# Designing a minibinder against a HicA family toxin

The target is a type II toxin-antitoxin system HicA family toxin.

Target sequence: MKPPLLSGNEIIHAFLRAGYIKVGQRGSHVKLFLPAEQITLVVPNHREVDRWTLKGILKDAGIPVEKFIQLLK

Starting binder: MSDEEKIRRMEKIAAVAAEEISVEGASREELEEKYIDLLRALNRILNEAAIDSQPVFSARVDLQEAFLREVKEAIRELESS

All structures here are predictions, and every binding outcome is computed from them rather than measured.

## Candidate 1

What follows from changing the binder's serine 53 to threonine and serine 58 to lysine?

The candidate is predicted to bind far worse, so the starting binder remains the working design. Lys58 puts a positive charge beside target Arg26, suggesting repulsion, while Thr53 loses a faint contact with target Lys31. Neither change is tested alone.

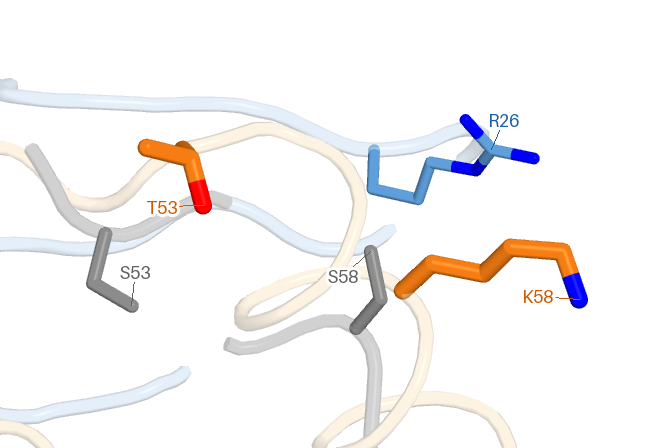
Serine 53 to threonine and serine 58 to lysine, with old side chains gray, new ones orange and target Arg26 blue. Here and below, any dashes link polar atoms that lie close in one sampled model; some don't hold up in repeat predictions, and the text doesn't count them.

## Candidate 2

How does the binder fare with arginine 28 to valine and glutamate 32 to aspartate?

It underperforms in silico. Asp32 stays against target Trp52 and adds a salt bridge to target Lys55, while Val28 no longer grazes that tryptophan. These contacts do not readily explain the decline.

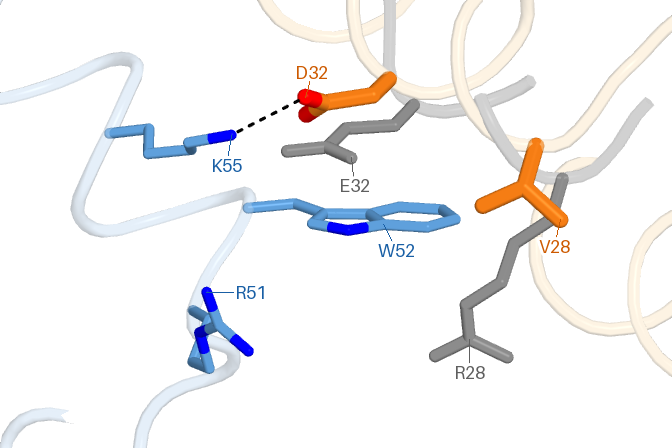
Arginine 28 to valine and glutamate 32 to aspartate, with target Arg51, Trp52 and Lys55.

## Candidate 3

What does changing leucine 39 to isoleucine do?

Predicted binding is far worse. Leu39 only brushes target Thr53 and Asp60, yet replacing it costs other contacts, including binder Tyr35's hydrogen bond to Thr53. Isoleucine branches nearer the backbone and may shift how the helix sits.

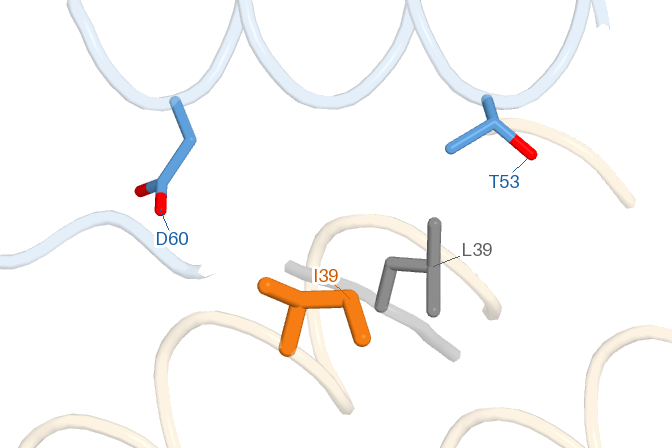
Leucine 39 to isoleucine, with target Thr53 and Asp60.

## Candidate 4

What is the effect of tyrosine 35 to aspartate?

The candidate underperforms heavily in silico. From the binder's second helix, Tyr35 rests against target Trp52 and Thr53 and hydrogen-bonds to the latter. With aspartate, the binder cannot be placed reliably; a short, charged side chain probably suits this aromatic patch poorly.

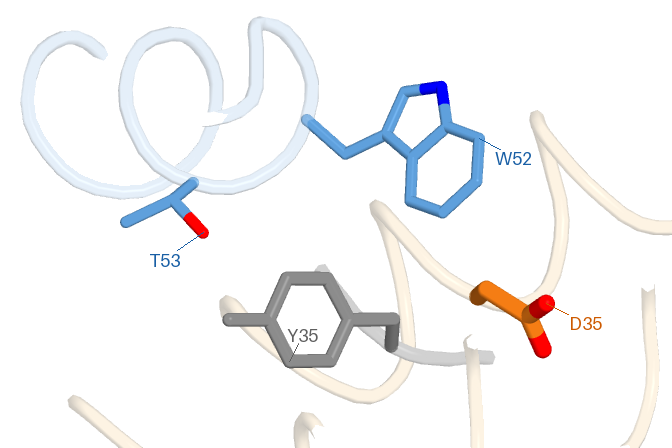
Tyrosine 35 to aspartate, overlaid on the working design's pose, with target Trp52 and Thr53.

## Candidate 5

And tyrosine 35 to leucine?

This too is predicted to bind far worse. Leu35 keeps contact with target Trp52 but loses both the packing and the hydrogen bond at target Thr53. Hydrophobicity alone seems insufficient: tyrosine's reach and hydroxyl probably matter.

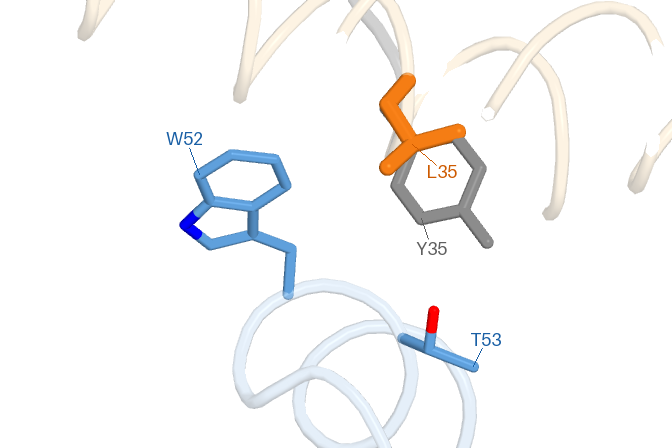
Tyrosine 35 to leucine, with target Trp52 and Thr53.

## Candidate 6

What comes of asparagine 47 to tyrosine with lysine 72 to arginine?

The pair underperforms by a wide margin in silico. Asn47's hydrogen bonds to target Thr40 give way to tyrosine packing against target Gln38. Arg72 preserves the salt bridge to target Asp50, making the lost bonds the likelier cause.

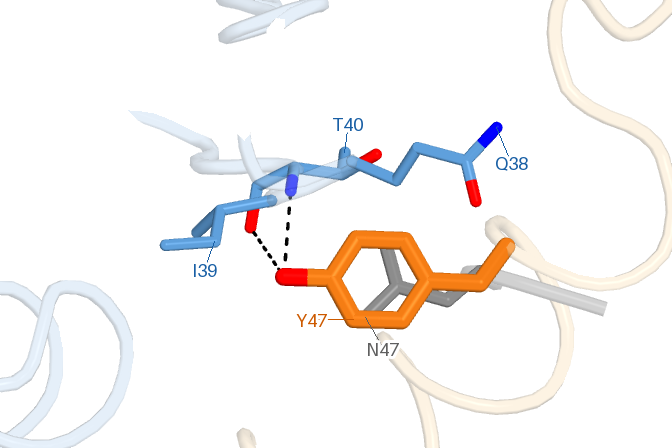
Asparagine 47 to tyrosine, with target Gln38, Ile39 and Thr40.

## Candidate 7

How do phenylalanine 57 to leucine and glutamine 64 to lysine affect the binder?

It is predicted to bind far worse, and its placement becomes uncertain. Phe57 normally spans target Gly24, Gln25, Arg26, Lys31 and Val42, whereas Gln64 only skims the target. Leucine may cover these strands poorly, though the added charge could also contribute.

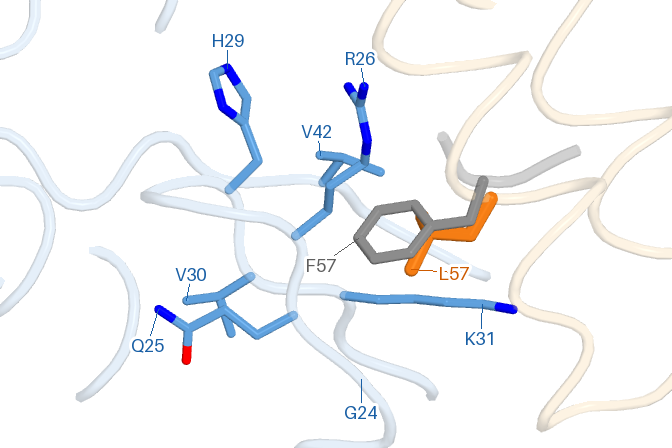
Phenylalanine 57 to leucine, with target residues including Gly24, Arg26, Lys31 and Val42.

## Candidate 8

What about leucine 46 to phenylalanine with aspartate 62 to proline?

This candidate greatly underperforms in silico, with no dependable bound arrangement. Previously, Leu46 meets target Thr40 and Asp62 forms a salt bridge with target Arg26. Proline removes that charge and may distort the third helix, while phenylalanine may crowd its neighbors.

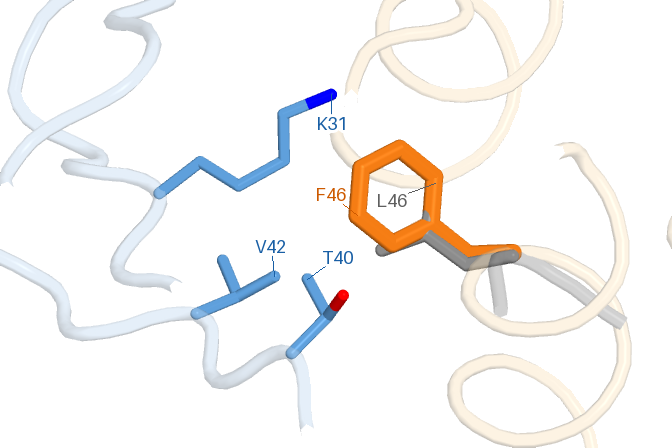
Leucine 46 to phenylalanine, overlaid on the working design's pose, with target Lys31, Thr40 and Val42.

## Candidate 9

Where do serine 58 to tryptophan and aspartate 62 to tryptophan lead?

Predicted binding is worse. Trp58 still lies against target Arg26, but Trp62 makes no lasting target contact. The extra bulk apparently cannot replace Asp62's salt bridge to that arginine.

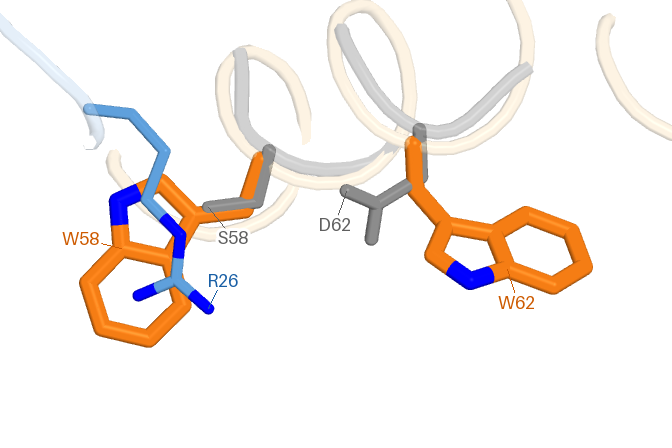
Serine 58 to tryptophan and aspartate 62 to tryptophan, with target Arg26.

## Candidate 10

What happens with valine 23 to threonine and isoleucine 51 to leucine, both in binder loops?

The candidate outperforms the starting binder in silico and becomes the working design. Leu51, like isoleucine, touches target Val23 and Phe33 and makes a backbone hydrogen bond to target Lys31. Binder position 23 has no persistent target contact either way, so the contacts leave the gain unexplained.

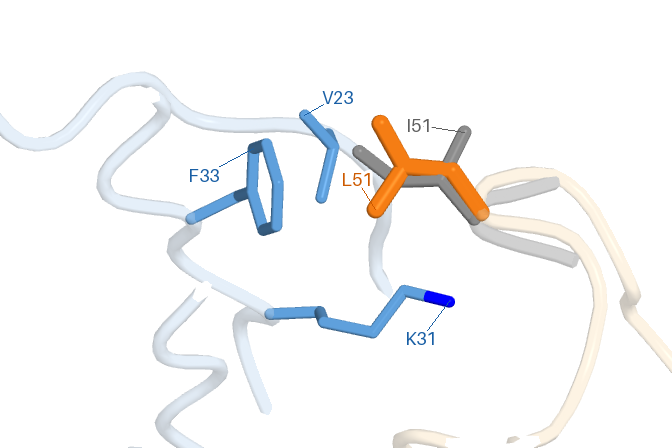
Isoleucine 51 to leucine, with target Val23, Lys31 and Phe33.

## Candidate 11

How does the working design respond to phenylalanine 57 to aspartate and serine 58 to glutamate?

The result is predicted to bind far worse and cannot be positioned with confidence. Acids might seem suited to target Arg26, which both original residues touch, but losing Phe57's broad aromatic contact probably outweighs any attraction.

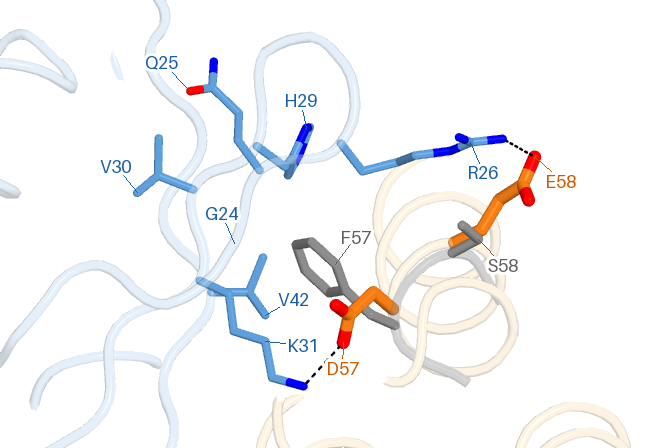
Phenylalanine 57 to aspartate and serine 58 to glutamate, with target residues including Arg26, Lys31 and Val42.

## Candidate 12

What results from glutamate 32 to methionine and asparagine 43 to leucine?

The binder underperforms sharply in silico and has no trustworthy placement. Methionine cannot make Glu32's current salt bridge to target Lys55, nor can leucine reproduce Asn43's hydrogen bonds to target Asp60 and the Thr40 backbone. Either loss could matter.

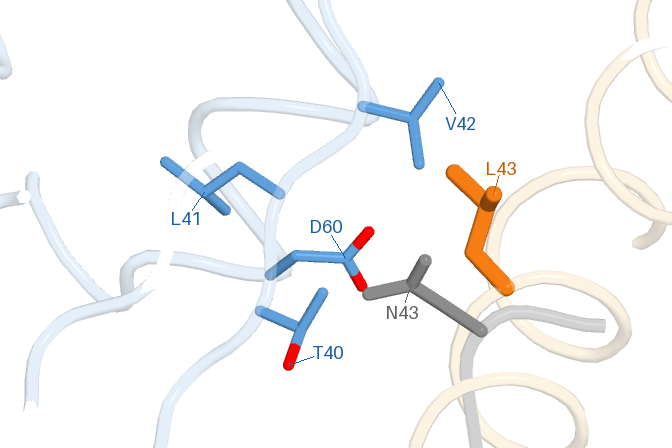
Asparagine 43 to leucine, overlaid on the working design's pose, with target Thr40, Leu41, Val42 and Asp60.

## Candidate 13

What does glutamate 32 to glycine do alone?

This candidate is predicted to bind better and becomes the working design. Gly32 hardly reaches target Trp52, and binder Glu33 takes over the salt bridge to target Lys55. Removing the side chain may give the tryptophan room. Since Glu32 is dispensable, Asn43 looks the more important loss in candidate 12.

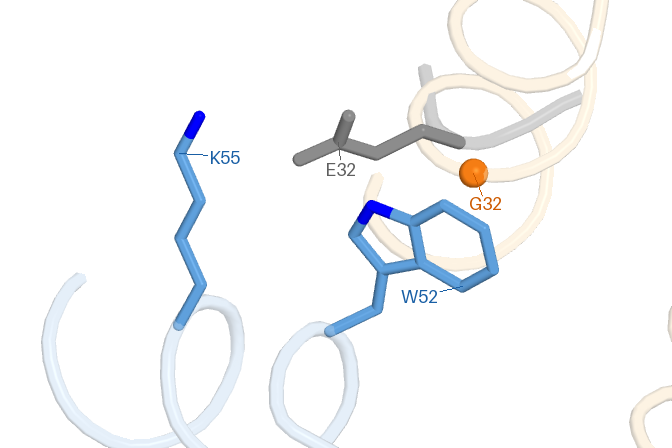
Glutamate 32 to glycine, with target Trp52 and Lys55.

## Candidate 14

How do isoleucine 36 to valine and asparagine 47 to glutamine fare?

Together they outperform the working design in silico, and both are kept. Val36 retains contact with target Trp52, Lys55 and Lys59. Where Asn47 hydrogen-bonds to target Thr40, the longer Gln47 lies against it and bonds to its backbone. Target Trp52 also trades binder Arg28 and Ile75 for Glu33. Either change could be responsible.

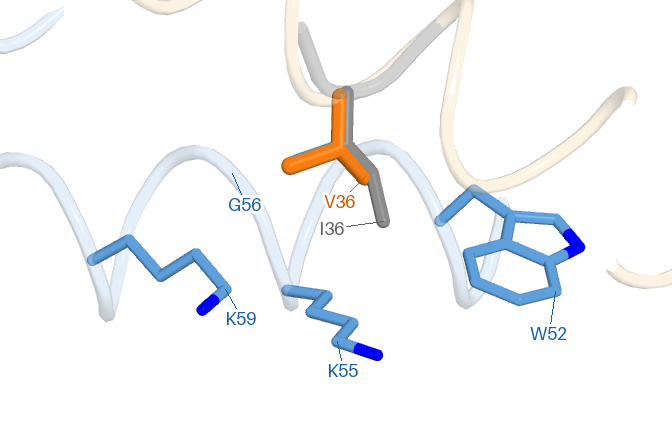
Isoleucine 36 to valine, with target Trp52, Lys55, Gly56 and Lys59.

## Candidate 15

What follows from aspartate 37 to glutamate and serine 58 to asparagine?

Predicted binding is about the same, and neither change is kept. Position 37 makes no sustained target contact. Asn58 touches target Arg26 without serine's hydrogen bond, while binder Gln54 gains one to target Gln25's backbone, perhaps compensating.

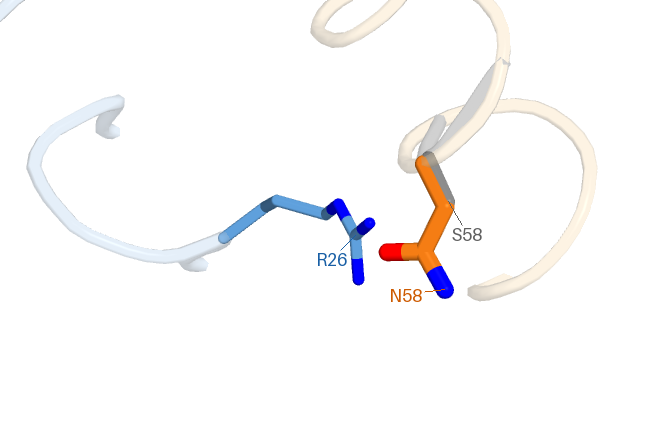
Serine 58 to asparagine, with target Arg26.

## Candidate 16

What about glutamine 64 to methionine with glutamate 65 to aspartate?

The pair underperforms in silico. Met64 loses light contacts with target His29, Val42 and Thr53. The shorter Asp65 still hydrogen-bonds to that histidine but no longer packs against it, so thinner coverage there may be the cause.

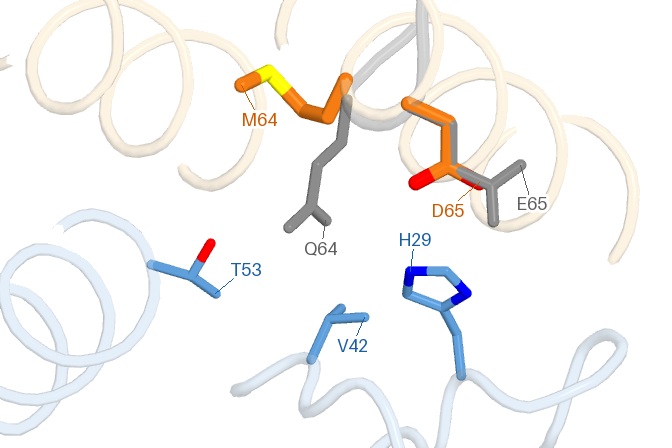
Glutamine 64 to methionine and glutamate 65 to aspartate, with target His29, Val42 and Thr53.

## Candidate 17

How does serine 58 to asparagine fare by itself?

It roughly ties in silico, so Ser58 stays. The hydrogen bond to target Arg26 again gives way to one between binder Gln54 and target Gln25, suggesting an even trade.

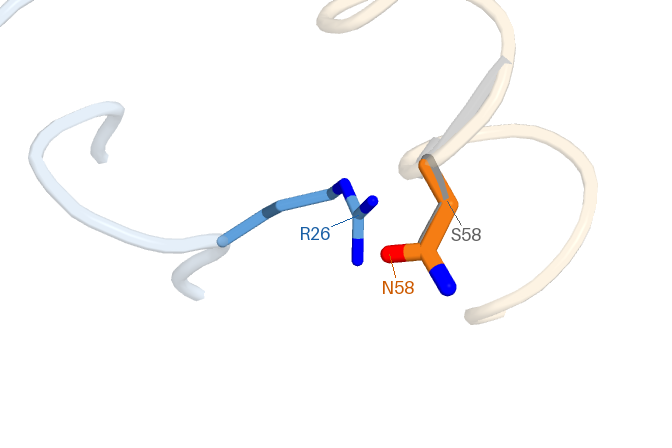
Serine 58 to asparagine, beside target Arg26.

## Candidate 18

What is the effect of glycine 32 to alanine?

The candidate is predicted to bind worse. Binder Ala32 and Ile75 now press against target Trp52, while binder Glu33 loses contact with it. Even a methyl group may disturb the fit that glycine allows.

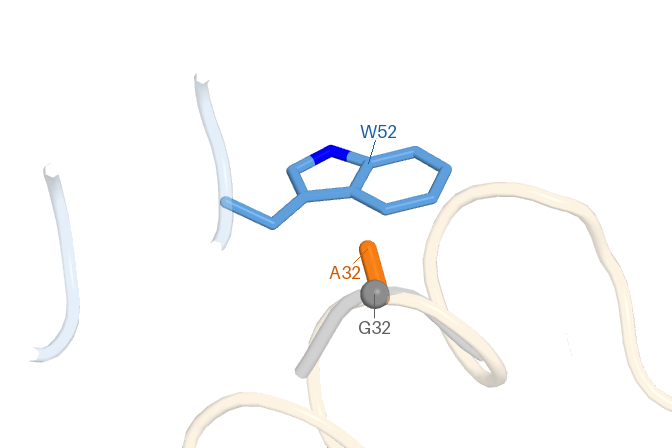
Glycine 32 to alanine, with target Trp52.

## What the predictions favor

Candidate 14 is the best overall and is predicted to bind far better than the start. It carries valine 23 to threonine, glutamate 32 to glycine, isoleucine 36 to valine, asparagine 47 to glutamine and isoleucine 51 to leucine.

Final binder: MSDEEKIRRMEKIAAVAAEEISTEGASREELGEKYVDLLRALNRILQEAALDSQPVFSARVDLQEAFLREVKEAIRELESS

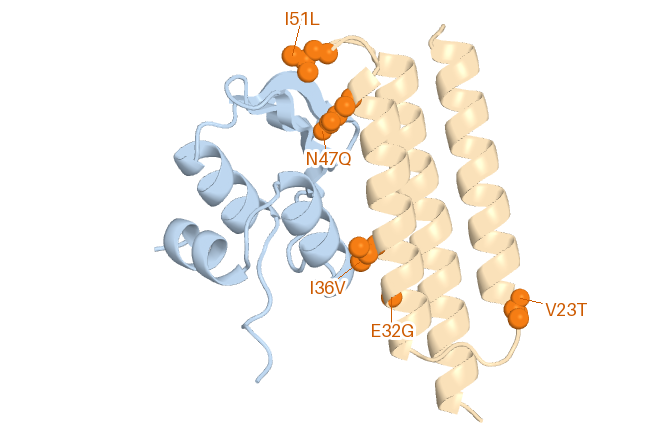
The final complex, with the target pale blue, the binder pale orange and changed side chains as orange spheres.

The predictions favor two aromatic anchors on the binder: Tyr35 against target Trp52 and Thr53, and Phe57 across the target's strands. Near Trp52, they prefer glycine at binder position 32, with Glu33 pairing with target Lys55. Aliphatic side chains suit binder positions 36, 46 and 51.

Polar contacts complete the modelled interface: binder amides at 43 and 47 bond to target Thr40's backbone, binder Asp62 pairs with target Arg26, and binder Glu65 reaches target His29.

Single changes argue against shrinking binder Tyr35 or putting isoleucine at 39. Paired changes, less conclusively, argue against replacing Phe57, removing the amides at 43 and 47, adding positive charge at 58, or putting proline or tryptophan at 62.